The target was a PRC-barrel domain-containing protein from Haladaptatus.

Target sequence: MATTDNGSAITTAMATTQITDDDEGKKVVDQTGDEVGIVEEVRHGTAHINPSPGITDKVKSKLGWGDTGEDTYPLQEEMVDSITDDEVRLSQ

Starting minibinder: SYEWYIRFLGRYLRRLLRRRGYISYDELIRRAQKVIRRLAKRAIPNISEEDLEEFLDEIEEEFKKYSEDDREALIDALVELFREFIEEYLANN

Modelled complex:
């Protein structure tokens, strides 16, 4: 599906790993395949990730998910390696 | 634990049902079923597809019991239905 054609000129640089609200509820996995969170909400192409309660502080720190009192963290598009029916895989 | 998925469902449904009137009722049901399917498979990795499809039909029927004005009641009903499904499935399998 050519959904990137409808978004805007930004699809030129960002078309390879675009998250949509259709991806809400997908698990988010790190480079090794370990679950680190869930796609909580997607607005305007930006995913907000709810970290899994079982991840360590080391993993959260590596992903830039420090405890700032926030429940979710925006996902930088550069961090997304691939999106499948089952998961969003991070490059890290 | 499956409780985290149940809480996610509540938050997701609240966001979804705010869009009532902007997208069709059938689309609301399909979006809810898609997310519920994802969460159920995470809570019960080896769930039978037949059992899951029967549950999703039950979700659709629950949607039909509520009018547009009963949004919070619908959310509560769907979350409780999901919880009961997960707990009964795990207890019997």
């Amino acid at each position: 599906m050519a959904t990137t054609d409808n978004g805007s000129a930004i699809t030129t640089a960002m078309a390879t790993t675009q998250i949509t609200d259709d991806d809400e509820g997908k698990k988010v996995v790190d480079q090794t395949g370990d679950e680190v969170g869930i796609v909580e909400e997607v607005r305007h192409g930006t995913a907000h990730i709810n970290p899994s309660p079982g991840i360590t502080d080391k993993v959260k720190s590596k992903l830039g998910w420090g405890d700032t009192g926030e429940d979710t963290y925006p996902l930088q598009e550069e961090m997304v390696d691939s999106i499948t029916d089952d998961e969003v895989r991070l490059s890290q | 634990s499956y409780e985290w998925y149940i809480r996610f469902l509540g938050r997701y449904l609240r966001r979804l049902l705010r869009r009532r009137g902007y997208i069709s009722y059938d689309e609301l049901i399909r979006r809810a079923q898609k997310v519920i399917r994802r969460l159920a498979k995470r809570a019960i990795p080896n769930i039978s597809e037949e059992d899951l499809e029967e549950f999703l039909d039950e979700i659709e029927e629950e949607f039909k019991k509520y009018s547009e004005d009963d949004r919070e009641a619908l959310i509560d009903a769907l979350v409780e239905l999901f919880r009961e499904f997960i707990e009964e499935y795990l207890a019997n399998n």

Every structure and every effect on binding described here came from computation, and none was measured in an experiment.

## Mutant 1: R38N

R38N, in the binder's second helix, brought a large predicted loss. Arg38 had hydrogen-bonded to the target backbone at Asp22 and Glu24 while lying against Gly25 and Lys26. The shorter asparagine only grazed the target, and binder Lys34 also lost its salt bridge to target Asp22. Arginine's reach apparently outweighed any repulsion from the target's positive Lys26. The starting design remained the incumbent.

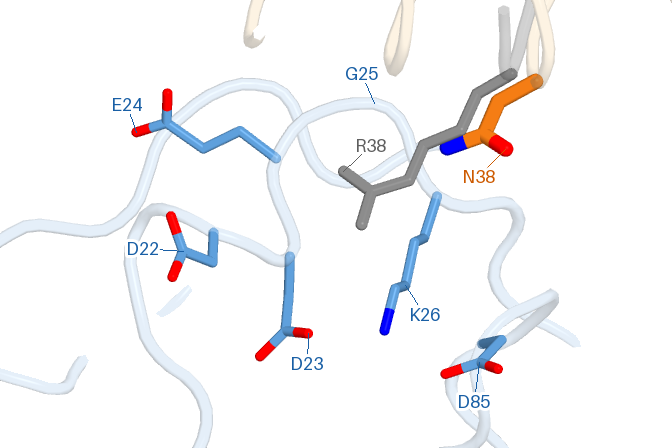
R38N near target Asp22, Glu24, Gly25 and Lys26, with the old side chain gray, the new one orange and target residues blue. Each close-up shows one of several predicted models, with close polar atoms joined by dashes; the text goes by what most predictions agree on, which may be fewer bonds.

## Mutant 2: R11A and Y12E

Pairing R11A with Y12E in the first helix made a far poorer predicted binder. Arg11 had formed a salt bridge with target Glu40, and Tyr12 had rested against target Glu24. The mutant could not be placed reliably, so its contacts were unknown. Removing a positive charge and adding a negative one plausibly suited this acidic surface badly.

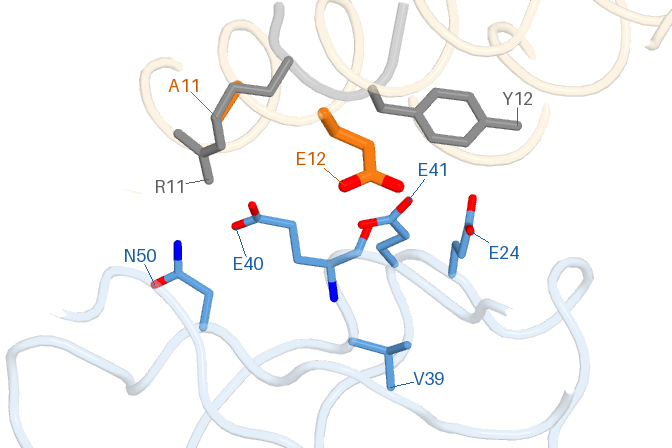
R11A and Y12E, with target Glu24, Glu40 and Glu41.

## Mutant 3: L39S

L39S, in the second helix, was predicted to be very harmful. Leu39 had only brushed target Gly25 and Ile38, and serine made no lasting contact. Farther away, binder Trp4 lost its packing against target Pro51, Ser52 and Pro53. The hydrophobic leucine may have helped hold the helices in position, a job a small polar residue would do poorly.

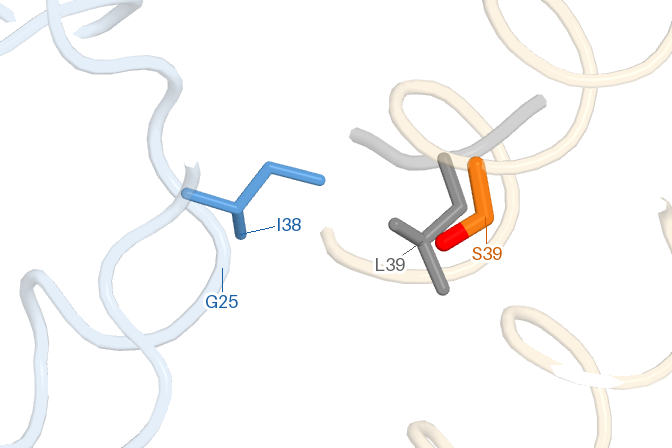
L39S, with target Gly25 and Ile38.

## Mutant 4: R42Q

R42Q, farther along the second helix, gave a predicted gain. Arg42 had leaned on target Lys27 and formed a salt bridge with Glu35. Glutamine gave up the bridge, kept the packing and hydrogen-bonded to the target backbone at Gly25. That bond may have helped, as may having less positive charge beside a lysine. This mutant became the incumbent.

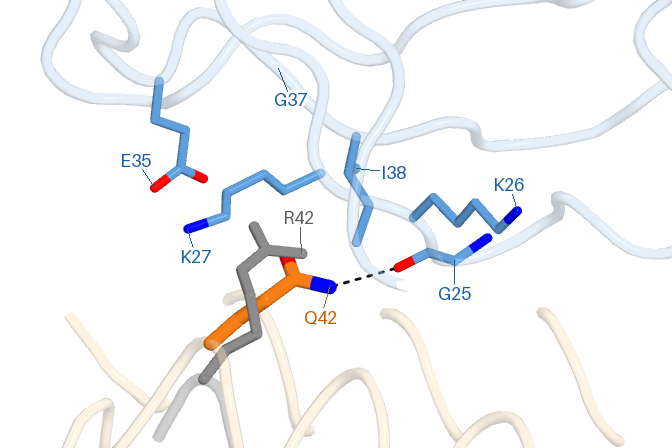
R42Q, with target Gly25, Lys27 and Glu35.

## Mutant 5: K34R

K34R left predicted binding essentially unchanged. At this second-helix position, arginine preserved lysine's salt bridge to target Asp22 and added some packing there. Either positive side chain seemed adequate, and the incumbent kept Lys34.

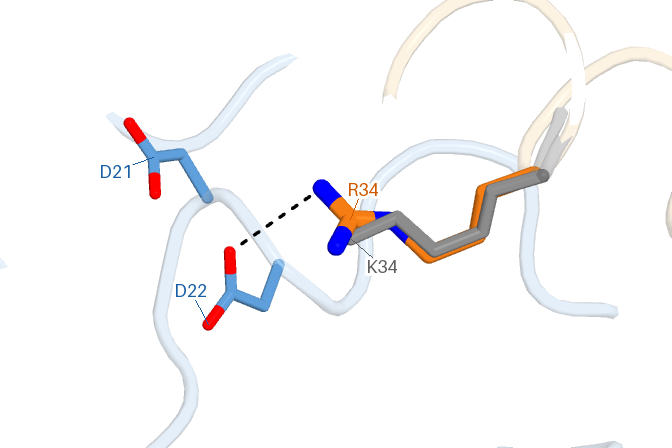
K34R, with target Asp21 and Asp22.

## Mutant 6: Q42M and E84R

Together, Q42M and E84R were predicted to be harmless but no help, and were not kept. Methionine lost the hydrogen bond to target Gly25 but nestled against Lys27 and Ile38, perhaps compensating with hydrophobic contact. Binder position 84, in the fourth helix, had no persistent target contact with either side chain.

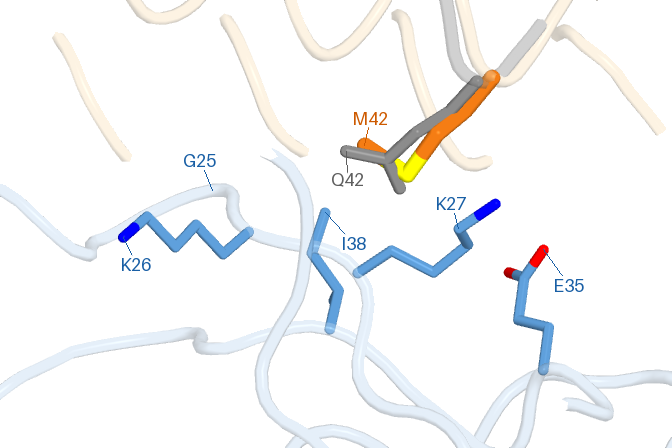
Q42M, with target Gly25, Lys27 and Ile38.

## Mutant 7: F8L and R38N

Combining F8L with R38N produced a predicted loss. Phe8, in the first helix, had covered target Gly25, Ile38, Val39 and Glu40, whereas leucine reached Ile38 and Asn50. This time binder Asn38 retained the backbone hydrogen bonds to target Asp22 and Glu24, though it lost touch with Asp23. Smaller side chains may have filled the interface less well, but neither mutation could be blamed alone.

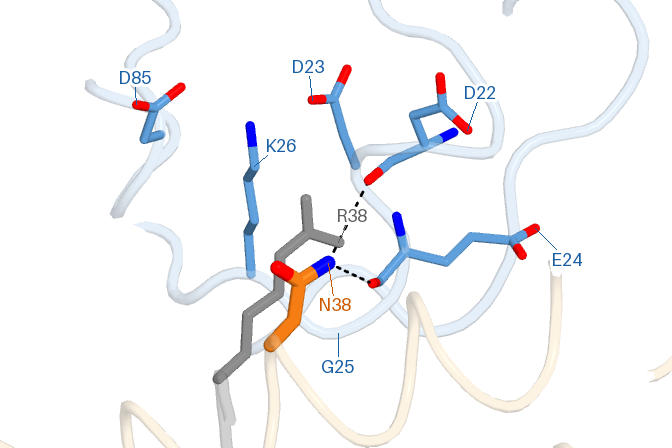
R38N, with the target stretch from Asp22 to Lys26.

## Mutant 8: F8H

F8H made no appreciable difference to predicted binding. Histidine stayed against target Ile38 and Glu40, lost Gly25 and Val39, and hydrogen-bonded to Asn50. A flat polar ring could apparently stand in for the hydrophobic one, although the incumbent kept Phe8.

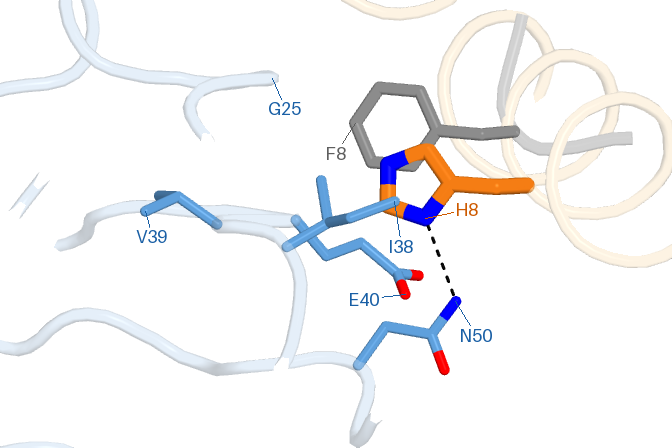
F8H, with target Ile38, Glu40 and Asn50.

## Mutant 9: R11K and L39H

A large predicted loss followed R11K with L39H. Lys11 preserved the salt bridge to target Glu40. His39 pressed against target Gly25 and hydrogen-bonded to its backbone, while neighboring binder Arg38 lost its contact with that glycine and its bond to target Asp22. Crowding by histidine was a plausible cause, though the mutations were not separated.

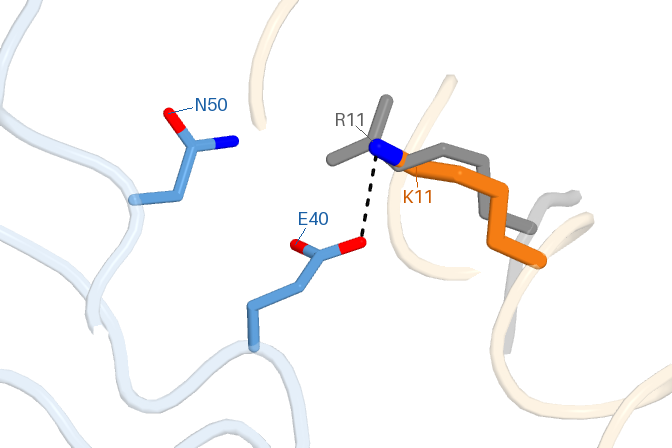
R11K, with target Glu40 and Asn50.

## Mutant 10: F8M and K34W

The mutant carrying F8M and K34W was a much poorer predicted binder. Met8 lay against target Ile38, Glu40 and Asn50, much as the tolerated histidine had. Trp34 scarcely met target Asp22 and could not replace lysine's salt bridge. The missing charge, the missing ring at binder position 8, or both may have been responsible.

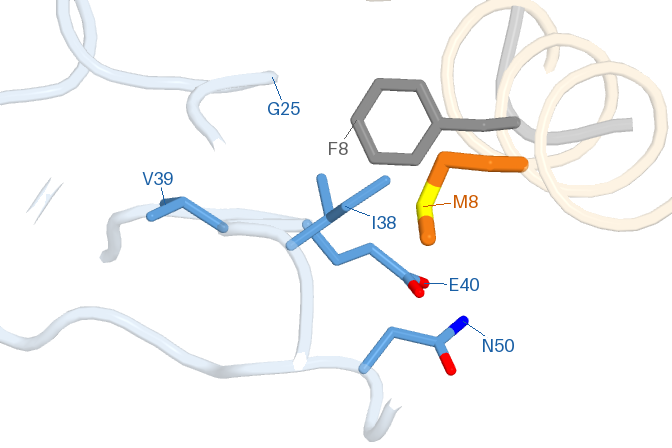
F8M, with target Ile38, Glu40 and Asn50.

## Mutant 11: R15N and R38Y

R15N with R38Y was predicted to be neutral and was not carried forward. In the first helix, Arg15 had engaged both the charge and the backbone of target Glu40; asparagine offered a hydrogen bond instead. Tyr38 lost arginine's backbone bonds but still covered target Gly25 and Lys26. Set beside the Asn38 mutants, this suggested that bulk there mattered more than those bonds, although new contacts from binder Trp4 and Phe8 may have compensated.

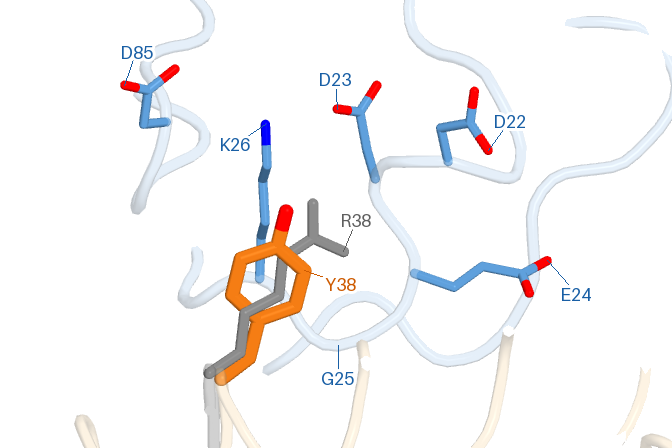
R38Y, with target Asp22, Glu24, Gly25 and Lys26.

## Mutant 12: R31S

With R31S, predicted binding stayed level. Arg31, in the second helix, had only skimmed target Asp21 in the incumbent, so serine's lack of a stable contact probably cost little. The mutation was not retained.

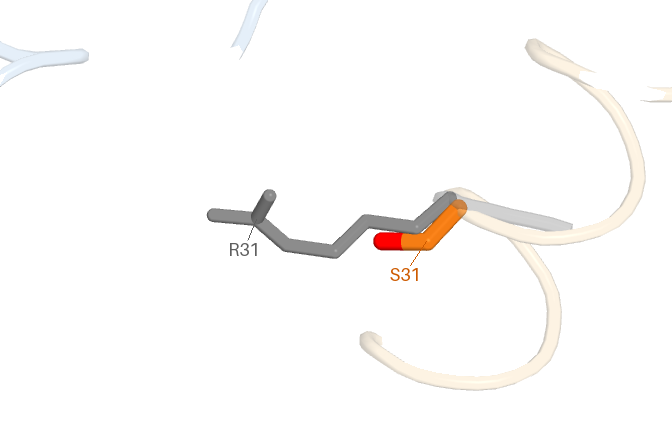
R31S, with the old binder laid onto the new pose and no target residue near enough to draw.

## Mutant 13: W4Y and Y5R

W4Y and Y5R, near the start of the first helix, made a better predicted binder. Tyr4 kept tryptophan's packing against target Ile38 and the Pro51 to Pro53 loop, and added hydrogen bonds to the backbone of Ile38 and Asn50, fitting for a hydroxyl that can both donate and accept. Arg5 replaced a hydrogen bond to target Glu35 with a salt bridge. Elsewhere, binder Arg11 gained a bridge to target Asp71, and binder Tyr12 a hydrogen bond to target Glu24. Either mutation could have driven the gain, and both joined R42Q in the incumbent.

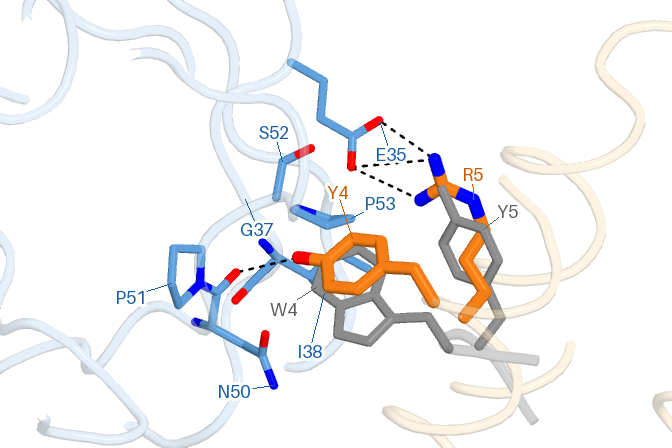
W4Y and Y5R, with target Glu35, Ile38 and Asn50 through Pro53.

## Mutant 14: R15Y

R15Y brought neither a predicted gain nor a loss. Arg15 had by now formed salt bridges with target Glu40 and Glu41. Tyrosine instead lay against Glu24 and Glu41 and hydrogen-bonded to Glu24, apparently a fair exchange. The incumbent kept arginine.

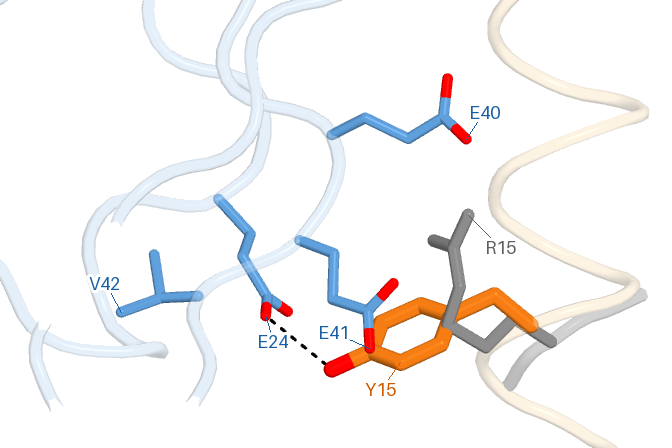
R15Y, with target Glu24, Glu40 and Glu41.

## Mutant 15: F8I and K41R

F8I plus K41R roughly matched the incumbent in predicted binding without replacing it. Ile8 touched only target Ile38 and Asn50, and Arg41, in the second helix, lost lysine's salt bridge to target Asp86. Neither that bridge nor a ring at binder position 8 appeared essential.

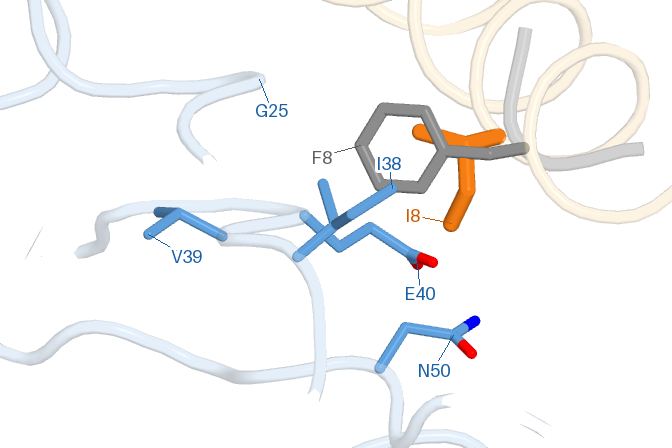
F8I, with target Gly25, Ile38 and Asn50.

## Mutant 16: F8L and R15S

F8L combined with R15S was predicted to be severely harmful. Neither new side chain held a contact with the target, and binder Tyr4 lost its bond to target Ile38 and its packing against Pro51 and Ser52. Shrinking both residues may have loosened the first helix's grip, even though each position had accepted other replacements.

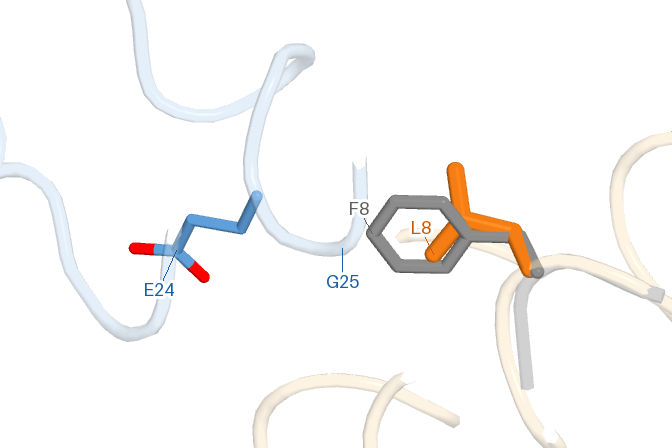
F8L, with target Glu24 and Gly25 and the old binder laid onto the new pose.

## Mutant 17: R11T and Q42D

Predicted binding held steady with R11T and Q42D, and the incumbent stood. Thr11 gave up the salt bridges to target Glu40 and Asp71. Asp42 lost the bond to target Gly25 but stayed against Lys27. The contacts did not clearly explain why these losses were tolerated.

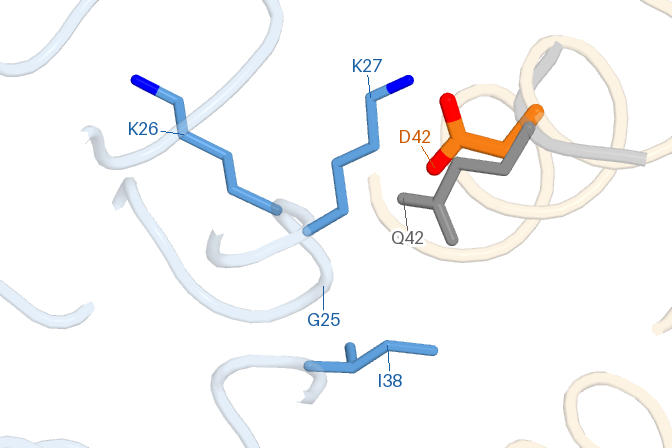
Q42D, with target Gly25 and Lys27.

## Mutant 18: R11S

R11S was predicted to be harmless, with no gain to carry forward. Serine replaced arginine's salt bridges with a hydrogen bond to target Glu40. Charge at binder position 11 thus looked dispensable, which cast suspicion on Y12E in mutant 2, although that pair was tested in a different background.

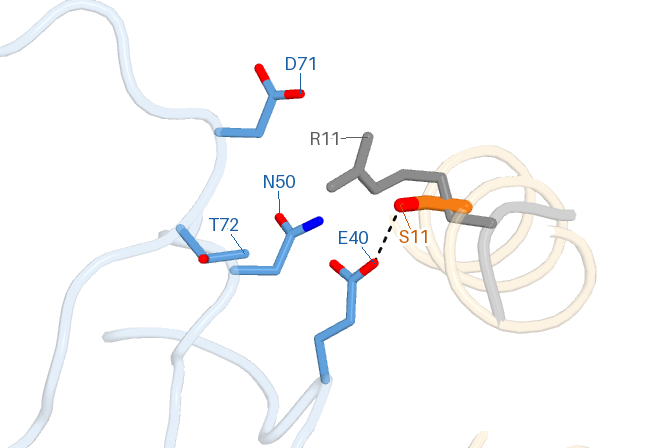
R11S, with target Glu40 and Asp71.

## Mutant 19: K41R and Q42V

K41R with Q42V yielded no real predicted change and was not adopted. Arg41 lost the salt bridge to target Asp86, while Val42 rested against target Lys27 without bonding to Gly25. Every side chain tried at binder position 42 had kept that Lys27 contact, and the tolerance for such varied replacements suggested that R42Q had helped mainly by removing arginine.

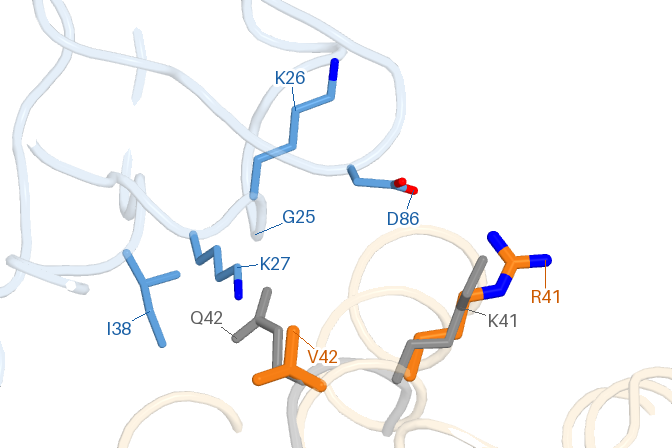
K41R and Q42V, with target Gly25, Lys27 and Asp86.

## What the predictions favored

The best design overall carried W4Y, Y5R and R42Q. It was a far better predicted binder than the start, with a confidently modelled interface.

Final sequence: SYEYRIRFLGRYLRRLLRRRGYISYDELIRRAQKVIRRLAKQAIPNISEEDLEEFLDEIEEEFKKYSEDDREALIDALVELFREFIEEYLANN

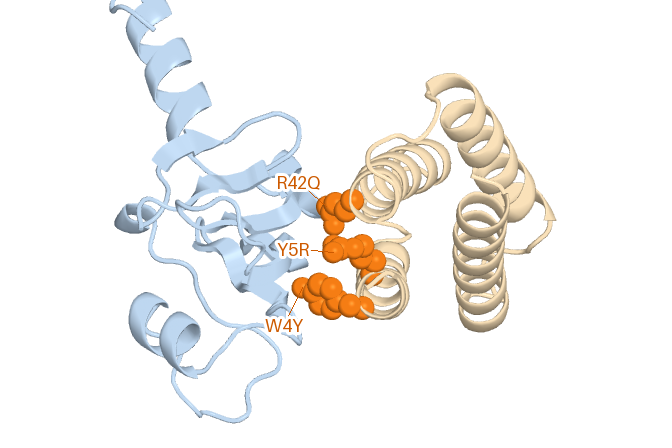
The final complex, with the target pale blue, the binder pale orange and side chains that differ from the start as orange spheres.

On the binder's first helix, the predictions favored Tyr4 together with Arg5: a hydrogen-bonding ring against target Ile38 and the Pro51 to Pro53 loop, and a positive charge beside target Glu35. Binder position 8 covered target Ile38 adequately with phenylalanine, histidine or isoleucine, while leucine and methionine appeared only in poorer double mutants. Binder Tyr12 lay against target Glu24, where an acidic replacement looked risky. Binder Arg11 and Arg15 complemented the acidic patch around target Glu40, but each could give way to certain uncharged polar residues.

On the second helix, the predictions favored a positive residue at 34 facing target Asp22, a large side chain at 38 over target Gly25 and Lys26, and leucine at 39. Position 42 suited glutamine beside target Lys27 and tolerated methionine, aspartate or valine in double mutants. The choices to avoid were arginine at 42, asparagine at 38, shrinking 8 and 15 together, and polar replacements for Leu39, which mattered despite hardly meeting the target.